Q: A glutamate ends the chain of this target, a bacterial 4,5-dioxygenase, placing negative charge at the binding site. How does the starting minibinder meet it?

Target: MPEISGYHAHVYFDAETKDLAARICSEARDLFGIDMGRIHERAVGPHPCWSCQLAFGPAQASDVIGWLATHRAGLTVFLHPETGNALQDHRDHAIWMGAQQPLKLDIFE

Starting binder: MELNDEVVKEIMKKARKEAGVDKNSTNEMFDFVFENFDVDDQSEEAKRELLDLVYDKAKKKKSKALHKLFAFLAKEILQ

Structure prediction before any mutation:
């Protein structure tokens, strides 16, 4: 059974919702003491649109997931565990809040 | 040198071939690099910041594979 060492949640946005996404991510960071990544104003890695990552551990997961579900303000959130297998984490263990988006999984071997 | 998707793929392929680094580790590094590096900022400062983050990740994970990947990235970035 793979051990889950943590989670990533990616808040997706565009030019019109950039400020909203930044506020959501910074509020989560400050409220839960979790890591907030860069505000990406381009598609990076597997993500099909602009995004910002929140990284957190298993101890924060219940609170963070619940907060995002109720405070994402209509923005799509892509969530996955960190199991040591990035391809599986993004392809097989994906959790979506809102509409599922097409991930660019070809970056993974 | 521009640090982009294609360059990182070649570095990881080289690490797999020359040092036998496993695919789960190279996939983890792909994900990490894309998340933590702004391809529009190719400055030496941005590249050194990325290397610091990679090293910290390898250290926190206590991963020999990630340390090897750091070395391959550092060689290409600092040379």
């Amino acid at each position: 059974m793979p051990e889950i060492s943590g989670y990533h949640a990616h808040v997706y946005f565009d030019a019109e919702t950039k400020d909203l996404a930044a506020r959501i991510c910074s509020e989560a960071r400050d409220l839960f003491g979790i890591d907030m990544g860069r505000i990406h104003e381009r598609a990076v890695g597997p993500h099909p649109c602009w995004s910002c990552q929140l990284a957190f551990g298993p101890a924060q997961a219940s609170d963070v997931i619940g907060w995002l579900a109720t405070h994402r303000a209509g923005l799509t959130v892509f969530l996955h565990p960190e199991t040591g297998n990035a391809l599986q984490d993004h392809r097989d263990h994906a959790i979506w809040m809102g509409a599922q988006q097409p991930l660019k999984l070809d970056i993974f071997e | 040198m521009e640090l982009n998707d294609e360059v990182v793929k070649e570095i990881m392929k080289k690490a797999r071939k020359e040092a036998g680094v496993d695919k789960n580790s190279t996939n983890e590094m792909f994900d990490f690099v894309f998340e933590n590096f702004d391809v529009d900022d190719q400055s030496e400062e941005a590249k050194r910041e990325l290397l610091d983050l990679v090293y910290d990740k390898a250290k926190k994970k206590k991963s020999k594979a990630l340390h090897k990947l750091f070395a391959f990235l550092a060689k290409e970035i600092l040379q």

A: That glutamate, E109, forms a salt bridge with binder R16 and hydrogen bonds with binder T26 and N27. The binder's second helix lies against target I107 and F108 and reaches H40, while the following loop meets target R42. All structures here are predicted, and every change in binding is a model's assessment of them, not a measurement. Each mutant carries replacements in the best binder so far, the template.

Q: The first mutant has N to S at position 24, D to E at 40 and E to Y at 49. What happens?

A: Binder N24 rests on target N85, D40 pairs with target R42, and E49 grazes target R38. The mutant is expected to be a weaker binder. It has no reliable pose, so contacts cannot explain why.

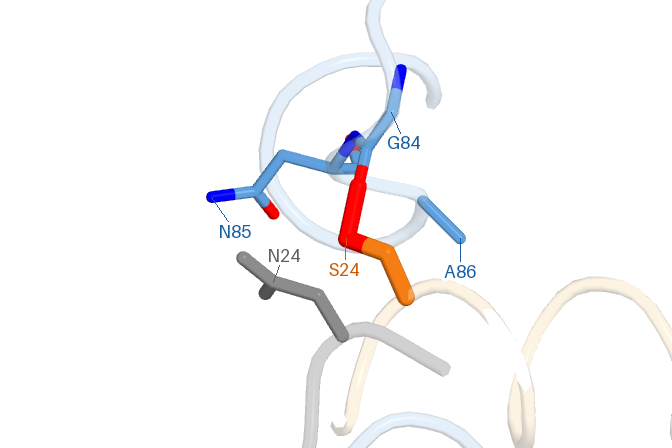
N to S at position 24 near target N85, with the old side chain gray, the new one orange and target residues blue. In every panel, a dashed line is a polar contact in that particular model; a bond that most other predictions lack is treated as absent in the text.

Q: What about K to R at 13, F to M at 30 and L to K at 53?

A: Only F30 has a steady contact, with target I107. This is expected to be a much stronger binder and becomes the template. R13 forms a salt bridge with target E109, M30 brushes target I107 and E109, and K53 sits near the like-charged target R38. The new bridge plausibly helps, though no replacement is tested alone.

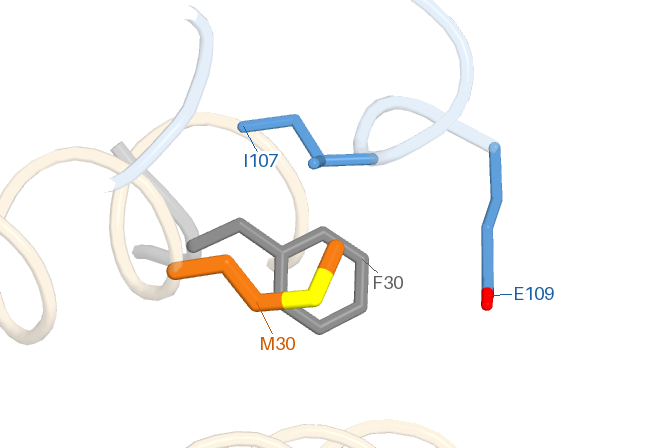
F to M at position 30, with target I107 and E109.

Q: And N to E at 24 with E to G at 35?

A: N24 touches target N85, while E35 hydrogen-bonds to target H40 and lies against Q53. A much weaker binder is expected. E24 skims target G84, G35 makes a backbone hydrogen bond with target R38, and both salt bridges to target E109 disappear. Glycine may also loosen the helix.

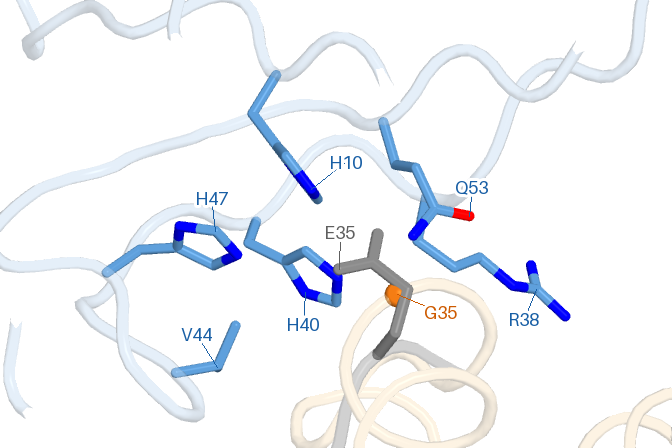
E to G at position 35, with target R38, H40 and Q53.

Q: How do K to M at 23, N to F at 27 and E to D at 35 fare?

A: K23 touches target E109, N27 meets target F108 and the E109 backbone, and E35 holds target H40. The result is expected to be a far weaker binder, with no dependable placement. Phenylalanine lacks asparagine's hydrogen-bonding amide, and aspartate has less reach than glutamate; either could matter.

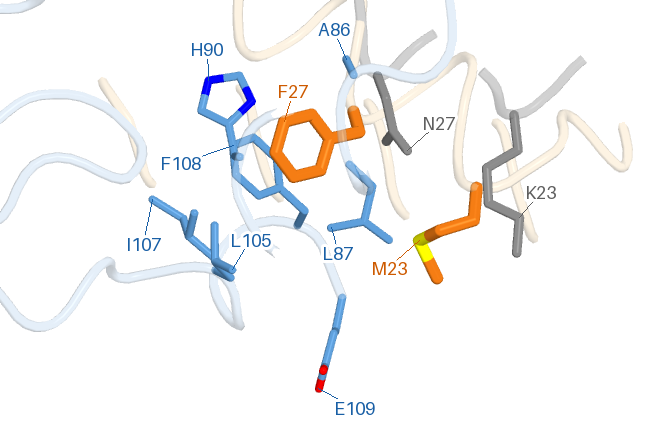
N to F at position 27 and K to M at 23, with target F108 and E109.

Q: Suppose we take M to F at 30, E to T at 35 and K to E at 53?

A: M30 lightly touches target I107 and E109, E35 engages target H40 and Q53, and K53 is near target R38. This mutant is expected to bind much more weakly, and its pose is uncertain. The β-branched threonine may suit the helix poorly, but its effect is not isolated.

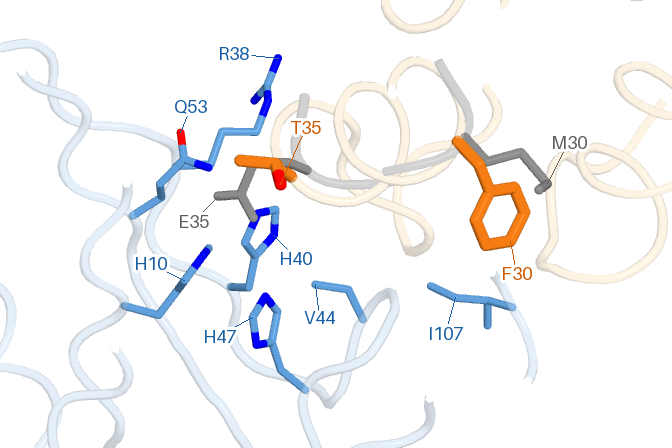
E to T at position 35 and M to F at 30, with target H40, Q53 and I107.

Q: What of N to Y at 36 and K to H at 61?

A: The old residues only graze target R38 and S5, respectively. The pair is expected to give a much weaker binder. Y36 hydrogen-bonds to target R38 through its own backbone, and H61 has no steady partner. Despite some gains elsewhere, target E109 loses its salt bridges and its bond to binder N27, suggesting an unfavorable shift in seating.

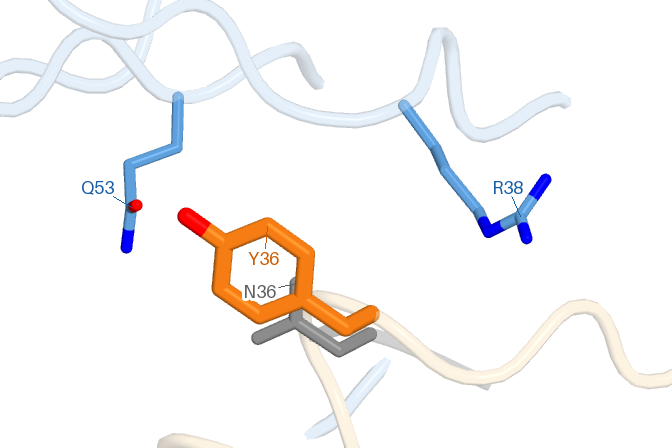
N to Y at position 36, with target R38 and Q53.

Q: What does E to L at 35 do alone?

A: E35 hydrogen-bonds to target H40 and rests against Q53. Leucine there is expected to make a much weaker binder, and no convincing pose emerges. This isolates position 35: a purely hydrocarbon side chain probably cannot satisfy these polar neighbors.

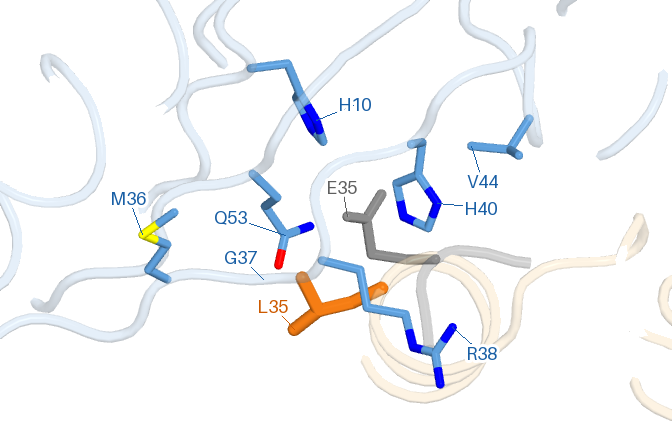
E to L at position 35, with target H40 and Q53.

Q: Next, D to L at 31 and K to L at 53?

A: D31 lies against target F108, and K53 is close to target R38. This mutant is expected to be a stronger binder, and both replacements enter the template. L31 keeps the F108 contact, L53 has no steady partner, and binder E35 gains a bond to the target R38 backbone. Leucine should suit an aromatic neighbor better than aspartate, and removing lysine may relieve repulsion. Either could account for the gain.

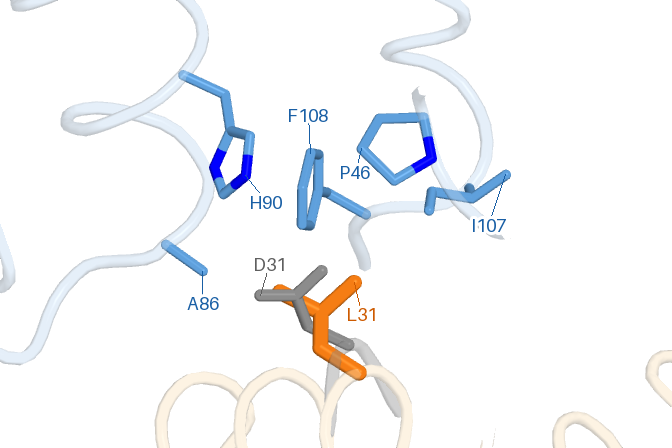
D to L at position 31, with target P46, H90 and F108.

Q: How about E to S at 35 and N to G at 36?

A: Both old residues now hydrogen-bond with target R38, and E35 also holds target H40 and Q53. The prediction is a far weaker binder without a trustworthy pose. Serine may be too short for those partners, and glycine may fray the helix end.

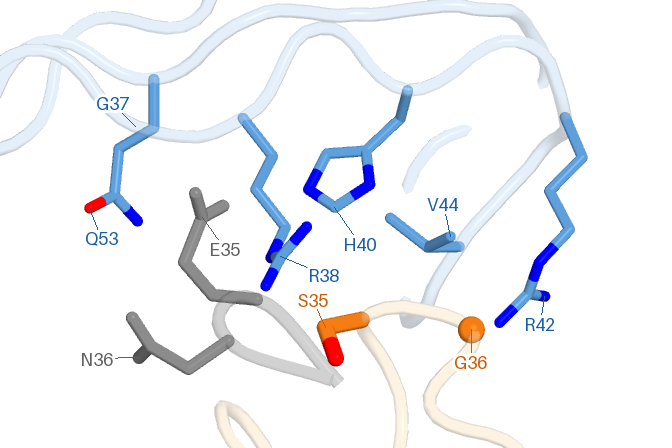
E to S at position 35 and N to G at 36, laid onto the template's pose near target R38 and H40.

Q: And K to Y at 9 with E to P at 35?

A: K9 has no steady contact, while E35 meets target R38, H40 and Q53. This is expected to be a much weaker binder. Y9 settles on target I107 and P35 on target H40, but binder R16 and N27 lose their bonds to target E109. Proline offers no polar side chain and may distort the helix.

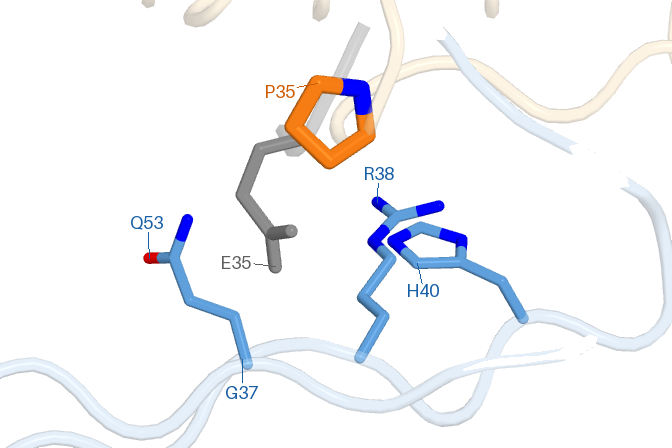
E to P at position 35, with target R38, H40 and Q53.

Q: What comes of D to E at 5?

A: D5, in the first helix, forms a salt bridge with target R42. The mutant is expected to be a stronger binder and takes over as template. E5 lies against target V44 and hydrogen-bonds to the G45 backbone. One extra methylene apparently lets the same charged group reach that part of the loop.

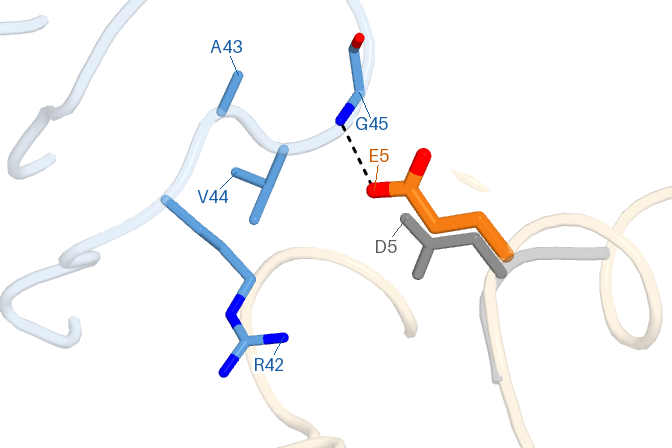
D to E at position 5, with target R42, V44 and G45.

Q: Now R to E at 16, K to E at 23 and D to M at 38?

A: R16 and K23 both engage target E109, and D38 brushes target R38. Binding is expected to be about the same, so the template stays. E16 has no steady partner, E23 grazes target F108, and M38 rests on target R38. Binder R13 trades its salt bridge for bonds to the target I107 and F108 backbone. Such new contacts may offset the lost charge pairs.

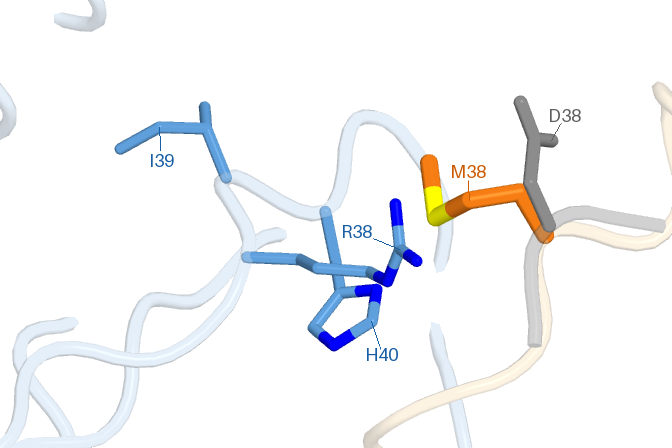
D to M at position 38, with target R38, I39 and H40.

Q: What about E to Y at 35, K to Y at 47 and F to V at 70?

A: Only E35 has steady target contacts, with R38, H40 and Q53. This is expected to be a comparable binder, leaving the template unchanged. Y35 lies against target H10, V44 and H47 and hydrogen-bonds to H47, while the other two still lack steady contacts. Tyrosine's length and polar tip may provide an alternative anchor.

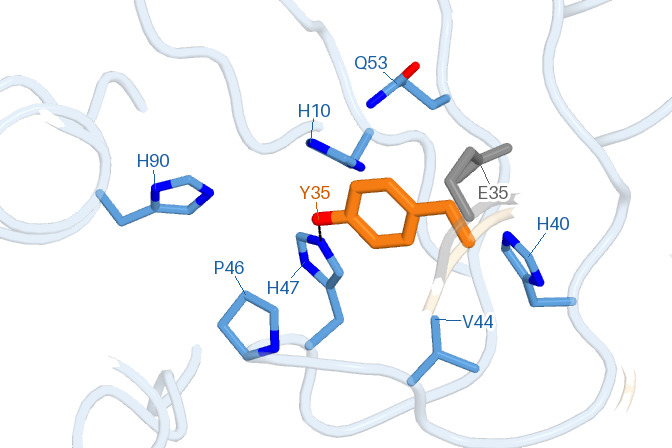
E to Y at position 35, with target H10, V44 and H47.

Q: How do E to Y at 5, L to Y at 31 and F to N at 34 compare?

A: E5 meets target V44 and G45, L31 meets target P46 and F108, and F34 covers target G45. A far weaker binder is expected, with its placement unresolved. Losing the carboxylate, crowding position 31 or uncovering the target glycine could each contribute.

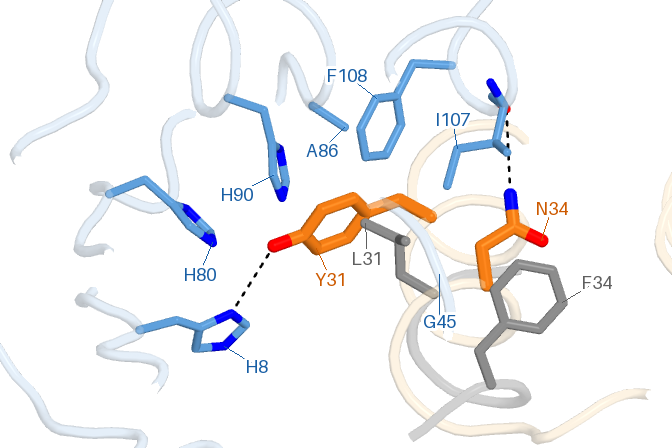
L to Y at position 31 and F to N at 34, with target G45, H90 and F108.

Q: And N to Y at 36 with F to E at 37?

A: The N36 backbone bonds to target R38, which F37 just touches. This mutant is expected to be a much weaker binder. E37 gains a salt bridge with target R42, but Y36 only skims R38, and binder R13, N24 and M30 lose some packing. Tyrosine at 36 is a suspect, having appeared in two such setbacks, though never alone.

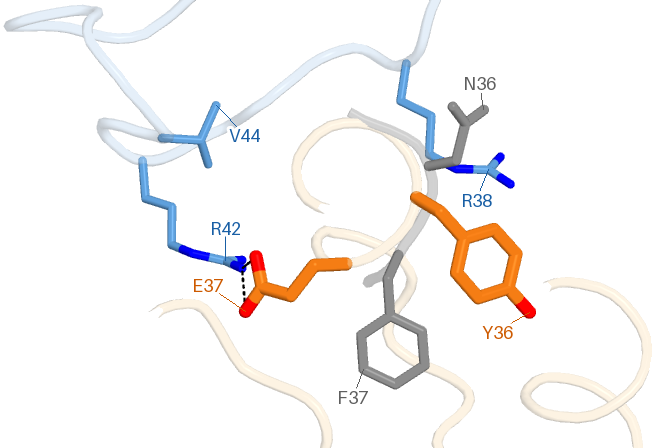
F to E at position 37 and N to Y at 36, with target R38 and R42.

Q: What follows from E to W at 5, R to K at 16 and L to V at 31?

A: E5 holds target V44 and G45, R16 pairs with target E109, and L31 touches target P46 and F108. Together the replacements are expected to yield a far weaker binder, which cannot be placed reliably. Tryptophan may be too bulky, or valine too short, but contacts cannot settle it.

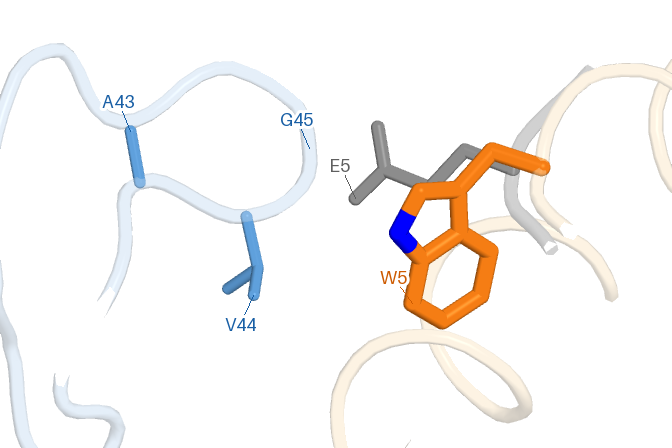
E to W at position 5, laid onto the template's pose near target V44 and G45.

Q: Which design ranks best overall?

A: It carries D to E at 5, K to R at 13, F to M at 30 and D to L at 31, with position 53 back at leucine. It is expected to be a much stronger binder than the start, and its interface is confidently predicted.

Best binder: MELNEEVVKEIMRKARKEAGVDKNSTNEMMLFVFENFDVDDQSEEAKRELLDLVYDKAKKKKSKALHKLFAFLAKEILQ

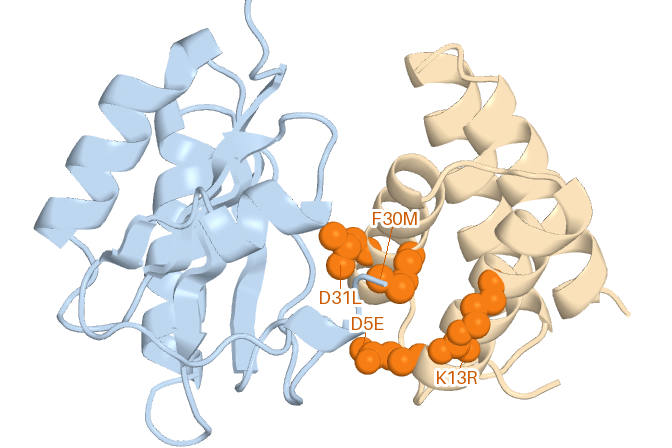
The whole final complex, with the target pale blue, the binder pale orange and side chains that differ from the start as orange spheres.

Q: So what does this target want from a binder?

A: The predictions favor a nonpolar helix face, with binder M30, L31 and F34 against target G45, P46, I107 and F108. Binder position 35 appears to need a long side chain with a hydrogen-bonding tip: glutamate serves, tyrosine seems tolerated, and leucine fares badly. At binder position 5, glutamate is preferred over aspartate and reaches target V44 and G45.

Around this core, binder R13, R16 and K23 complement target E109, although other contacts seem able to stand in, and binder V39 and D40 meet target R42. On the less certain evidence of combined replacements, the predictions favor avoiding short side chains or proline at binder position 35, tyrosine at 36, and positive charge beside target R38.